Side-chain replacements in a minibinder against an ACT domain-containing protein

The target was an ACT domain-containing protein from Alphaproteobacteria.

Target sequence: MSVSPMSVSSVLSTDLSAGADHPAAGDPVLAHFRLTALADPNMLSRLLEHFAKRSLVPERWLSQRVDDTDGDLLQVEAECHLRDADTAQYVGRCLAQIPGVTGCVVLTG

Starting minibinder sequence: QSFLARIERGLREAARRRPELEPQVYANLYLALSPEEQRAADEERRTNPRLRELYRQHMRRVRARAAQ

Computed backbone of the complex, before any changes:
């Protein structure tokens, strides 16, 4: 799956759905979450709790530590089927509000 | 367009329209890049002092927010 080029205004939100039409009502959507965070020891637990409290188990999860000159970061990709795109955006906003999460973008489609 | 130019445009747009999102601009633009584009942005940061300073400002804001 490729990520479409995006305008600056679209990246000021957690929603990066690049011009795709809404799926039909009632159909699950595949949501792809991409985020970075400070590599705090409890960060993965905090992120995963937001899925668990919604009774979700991500179908794909990849986390990597990234060491750079200004800090130790955690990069995370998660894939999960969700009820609809609005739910995906809500989950993305919740993740972005966790202290230590630097950013979170959500793709559906 | 260089990653620096994207960041500067994003910061201006956030300041004008959604100032509460300013702390997320760097990371959200970076996360939207392909892996190849991310490597190029990282290399640009190593060689461009202005982009390096914007990244350090971004990280300072993130750490300050996390400490609250």
């Amino acid at each position: 799956m490729s990520v479409s080029p995006m305008s600056v205004s679209s990246v000021l939100s957690t929603d990066l759905s690049a011009g795709a039409d809404h799926p039909a009502a009632g159909d699950p959507v595949l949501a792809h979450f991409r985020l970075t965070a400070l590599a705090d020891p409890n960060m993965l637990s905090r992120l995963l709790e937001h899925f668990a409290k919604r009774s979700l188990v991500p179908e794909r999860w990849l986390s990597q530590r990234v060491d750079d000159t200004d800090g130790d970061l955690l990069q995370v990709e998660a894939e999960c089927h969700l009820r609809d795109a609005d739910t995906a955006q809500y989950v993305g906003r919740c993740l972005a509000q966790i202290p230590g999460v630097t950013g979170c973008v959500v793709l559906t489609g | 367009q260089s990653f620096l130019a994207r960041i500067e445009r994003g910061l201006r747009e956030a300041a004008r329209r959604r100032p509460e999102l300013e702390p997320q601009v760097y990371a959200n633009l970076y996360l939207a890049l392909s892996p190849e584009e991310q490597r190029a942005a990282d290399e640009e940061r190593r060689t461009n002092p202005r982009l390096r300073e914007l990244y350090r400002q971004h990280m300072r804001r993130v750490r300050a927010r996390a400490a609250q």

All structures and binding effects here were computed rather than measured, and they may be mistaken.

The first trial paired L31K with R65F. The binder's L31, in helix 2, lay against the target's R34, L35, G103 and V105 and hydrogen-bonded to R34 through its backbone, while R65, in helix 4, had no regular partner. Put simply, the pair made the binder stick far less tightly in the prediction. The variant could not be placed reliably. Burying a charged lysine against the target's strands was a likely cost, though the trial did not separate the replacements.

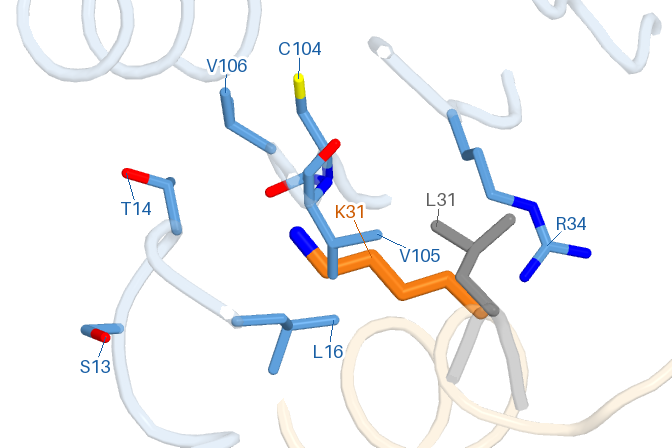
L31K laid onto the earlier design's pose, with the old side chain gray, the new one orange and target residues, including R34, C104 and V105, blue. The close-ups each come from a single predicted structure, whose polar contacts are dashed; the text goes by what most predictions agree on, which may be fewer bonds.

Next, L31V alone changed the same strand-facing leucine. With valine in place, the binder was predicted to hold the target more loosely, and its position was again uncertain. Valine is hydrophobic but shorter and less suited to a helix, so leucine's reach and shape probably mattered too.

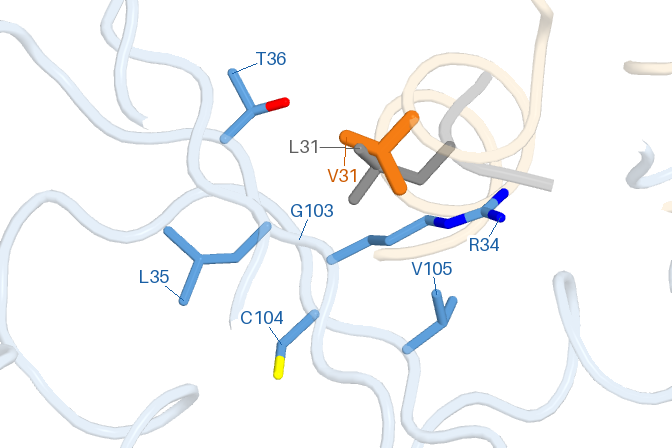
L31V beside the target's R34 to T36 and G103 to V105.

The third trial combined L21V and Y30F in helix 2, where L21 rested on the target's L12 and Y30 grazed its Q75. Predicted binding was roughly preserved, and the starting design remained the current lead. Neither new residue kept a consistent contact. The binder's Q24 gained a hydrogen bond to the target's A96 backbone, while its N28 stopped packing against target V105, so gains and losses may have cancelled.

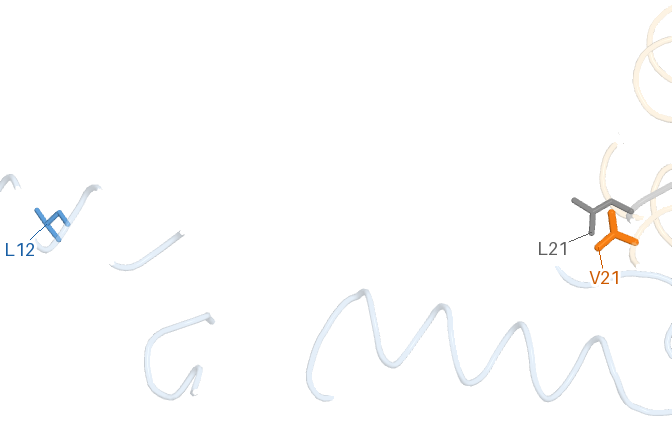
L21V beside the target's L12.

H58F replaced a helix 4 histidine that only brushed the target's T102. Swapped into the current lead, it impaired predicted binding. No dependable bound arrangement emerged, leaving the cause open, but a larger ring without polar atoms may have suited the space beside threonine poorly.

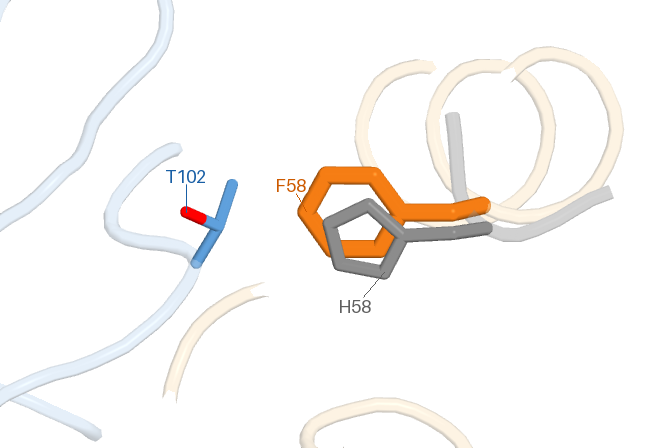
H58F beside the target's T102.

A32S added a hydroxyl to a helix 2 alanine that leaned on the target's M6. In the model, the variant looked like neither a better nor a worse binder than the current lead. Serine kept the M6 contact, probably because it is nearly as small as alanine.

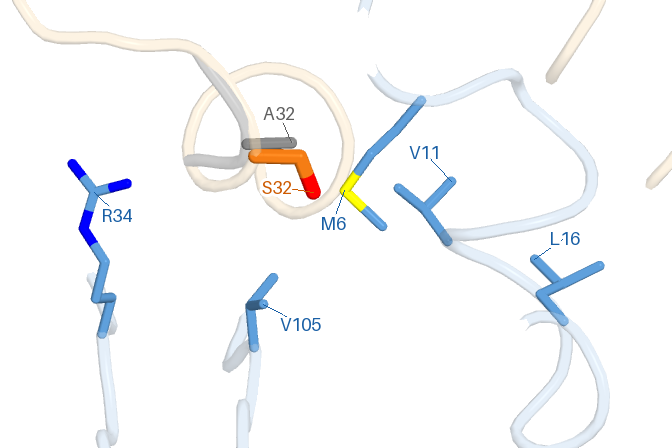
A32S with the target's M6, V11, L16, R34 and V105.

A27G removed a methyl group in helix 2 that sat against the target's T102. Owing to this replacement, the modelled complex strengthened greatly, and the variant became the current lead. Glycine only skimmed the target's T102 and G103, but the binder's L31 now reached target C104. Its H58 and M59 both settled against target T102, with M59 leaving target L73. Glycine usually destabilizes a helix, but here losing the methyl probably let the helix sit closer to the target's strand.

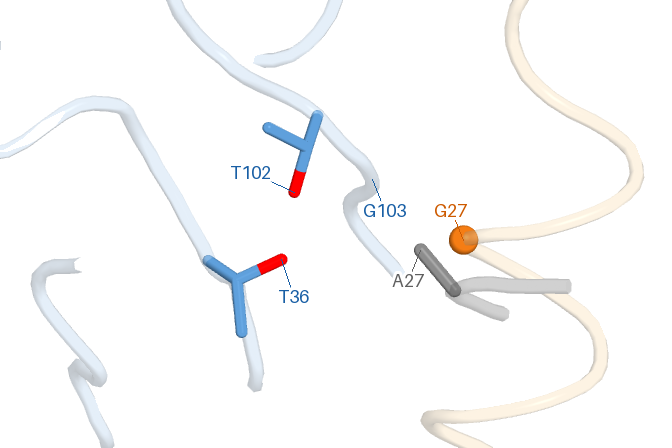
A27G with the target's T36, T102 and G103.

E13K reversed a charge in helix 1. The glutamate had touched the target's L12 in the starting design but had no lasting contact in the current lead. Put simply, the replacement was predicted to make the binder stick less tightly. Lysine found no partner either, so the contacts did not explain the loss.

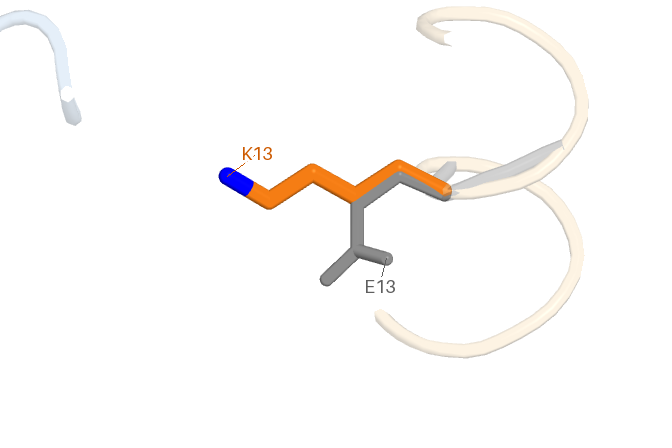
E13K, with the old binder laid onto the new pose and no target residue near enough to draw.

R63K changed a helix 4 arginine that lay on the target's L38 and hydrogen-bonded to its D70 backbone. With lysine there, the binder was expected to bind about as before, and the current lead stood. Both contacts survived, presumably because lysine also offers a long hydrocarbon stem ending in a hydrogen-bond donor.

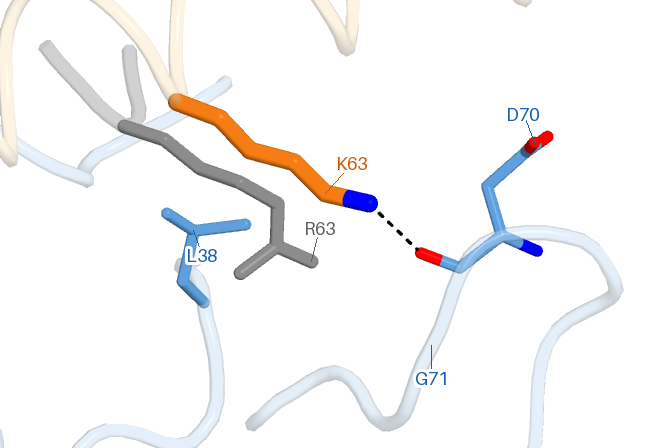
R63K with the target's L38, D70 and G71.

A32S then returned in the G27 background, where the alanine made only light contact with the target's M6. The mutant's computed binding was essentially preserved. Serine grazed the target's V105, and the binder's R65 lost a hydrogen bond to the target's Q97 backbone, apparently at little cost.

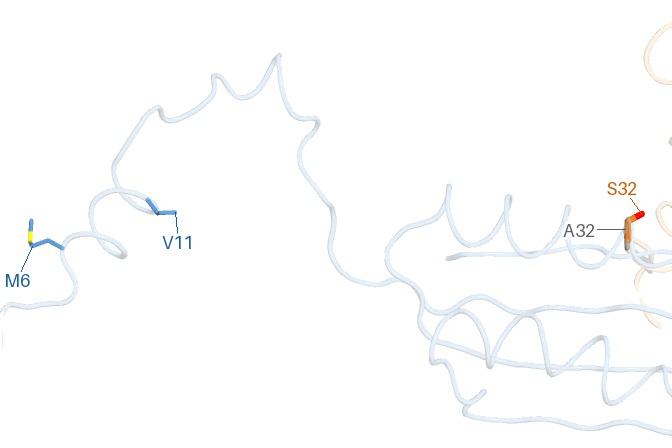
A32S with the target's M6 and V11.

Q24N shortened a helix 2 glutamine that lightly touched the target's A96 and Q97. Introduced into the current lead, it boosted predicted binding greatly and was carried forward alongside A27G. Asparagine hydrogen-bonded to the target's V101 backbone and nestled against its T102 and G103, although the bond from binder R65 to target Q97 was lost. With one less methylene, the amide probably sat at a better distance from the exposed backbone of the target's loop.

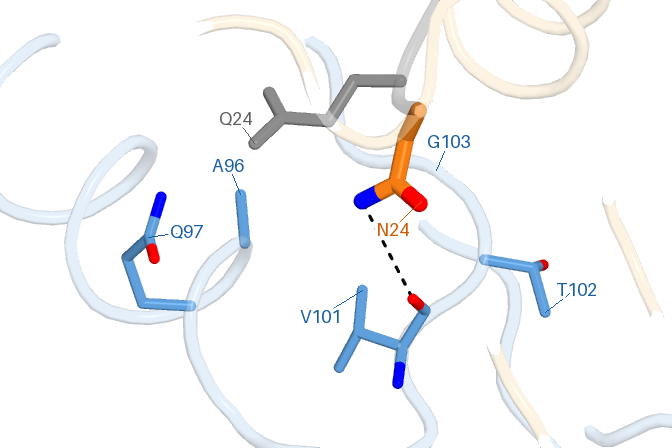
Q24N with the target's A96, Q97, V101, T102 and G103.

A32S was tried again with N24 present, the alanine now just reaching the target's V105. The variant looked no better and no worse than the current lead in the prediction. Serine made the same glancing contact, suggesting a peripheral position that accepted either small residue.

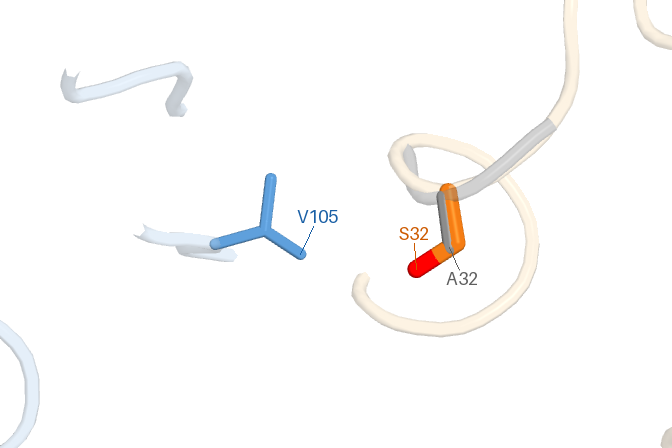
A32S beside the target's V105.

Q57E put a negative charge on helix 4, replacing a glutamine with no persistent target contact. The modelled complex held together about as before, and the replacement was not kept. Glutamate also stayed clear of the target, which probably explained the indifference.

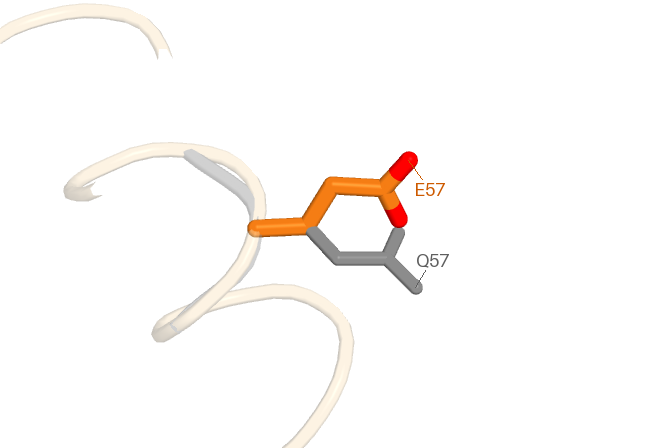
Q57E, with no target residue near enough to draw.

The next trial combined I7Y in helix 1 with M59L in helix 4. I7 had no regular target partner, whereas M59 lay against the target's D70 and T102. Put simply, the pair made the binder stick more tightly in the prediction, and both replacements joined the current lead.

Y7 remained out of steady contact, and L59 only brushed the target's L38, D70 and L73. Elsewhere, the binder's G27 formed a backbone-to-backbone hydrogen bond with target T102, its L31 reached target T36, and its R56 pressed against target D70. In exchange, the binder's N24 lost its packing against target T102 and G103, and its Y55 lost a hydrogen bond to target D68. The binder seemed to have reseated itself, but neither replacement could be credited alone.

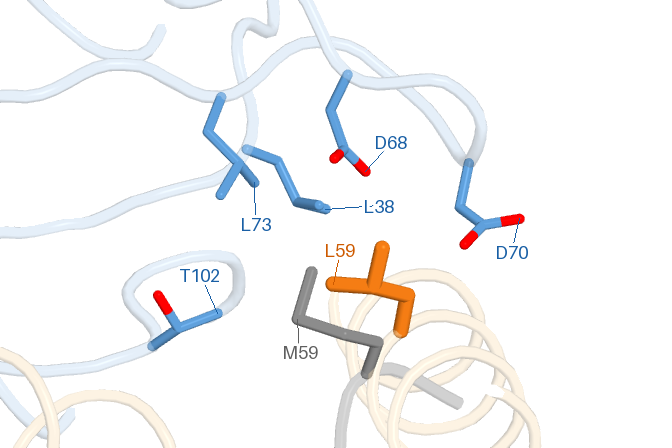
M59L with the target's L38, D68, D70, L73 and T102.

L21M came together with R45K. By then L21 had no consistent target contact, while R45, in helix 3, formed a salt bridge with the target's D68. Predicted binding of this mutant was about unchanged, and the current lead stayed. Lysine kept the salt bridge, suggesting that either positive residue could serve. M21 grazed the target's Q97, and the binder's Y55 regained packing and a hydrogen bond with target D68, without a clear net benefit.

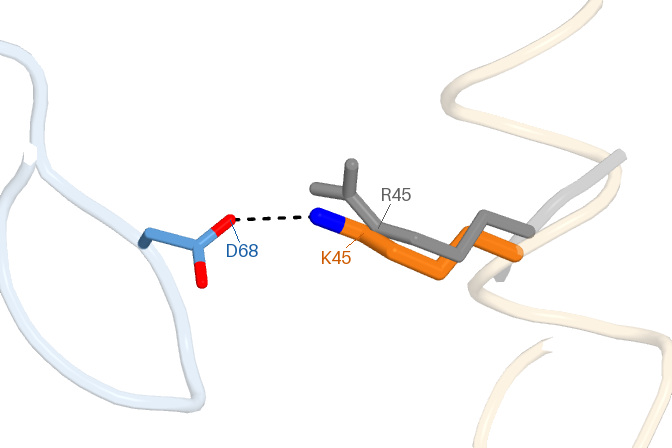
R45K beside the target's D68.

N24S was paired with R56K. N24 hydrogen-bonded to the target's backbone at A96 and V101, and R56, in helix 4, both packed and formed a salt bridge with the target's D70. Swapped into the current lead, the pair severely impaired predicted binding. Serine lost those hydrogen bonds and merely skimmed target T102, while lysine stayed against D70 without the salt bridge. Serine was probably too short and lysine less well placed than arginine, but their shares of the loss could not be separated.

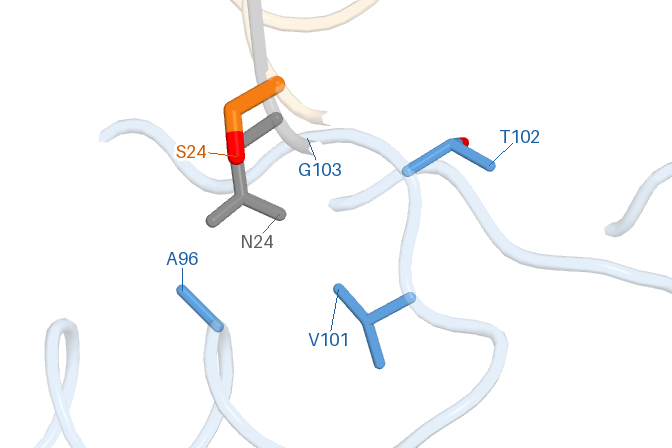
N24S with the target's A96, V101, T102 and G103.

Y55M replaced a helix 4 tyrosine that rested on the target's D70. In the model, the variant looked like a worse binder than the current lead. Methionine scarcely reached D70, and the binder's R65 lost its hydrogen bond to the target's Q97 backbone, which had reappeared in the current lead. A flexible chain probably supported the acidic loop less well than a broad, rigid ring.

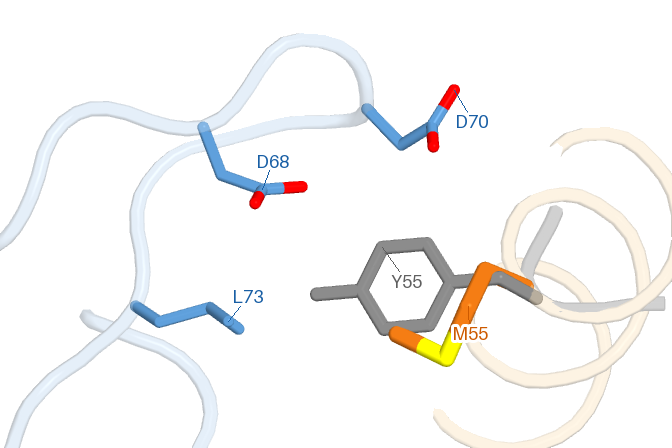
Y55M with the target's D68, D70 and L73.

The best design overall carried I7Y, Q24N, A27G and M59L. It was predicted to bind far better than the start, with a confidently modelled interface.

Final sequence: QSFLARYERGLREAARRRPELEPNVYGNLYLALSPEEQRAADEERRTNPRLRELYRQHLRRVRARAAQ

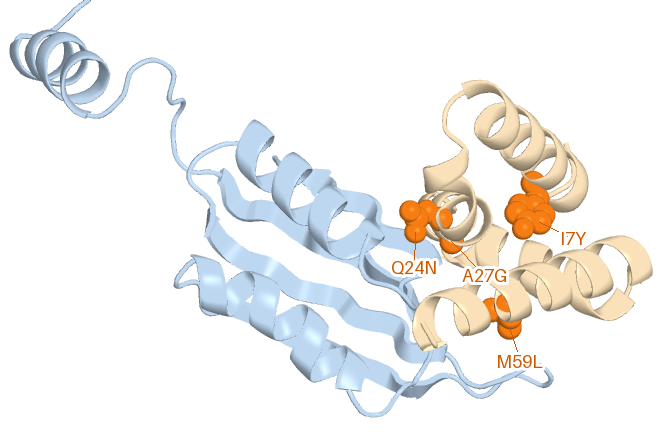
The whole final complex, with the target pale blue, the binder pale orange and side chains that differ from the start shown as orange spheres.

The predictions favored a binder whose helix 2 lay close against the target's strands. That meant asparagine at binder position 24 to reach the target's A96 and V101 backbone, glycine at 27 to leave room beside target T102, and leucine at 31 to cover the target's R34 to T36 and G103 to V105. The binder's N28, never varied, added a hydrogen bond to the target's C104 backbone.

At the target's acidic D68 and D70 loop, the favored binder had a positive residue at 45, tyrosine at 55 and arginine at 56, though R56 was only tested in a pair. Its H58, V62 and R63 covered the surface around target T102 and L38, with lysine equally acceptable at 63, while its R65 and A66 met target Q97 and P99. Binder Y7 and L59 were favored together, and positions 21, 30, 32 and 57 tolerated the replacements tried. The predictions argued against even a methyl side chain at 27, a shorter or charged residue at 31, glutamine at 24, serine at 24 combined with lysine at 56, methionine at 55, phenylalanine at 58 and, for unclear reasons, lysine at 13.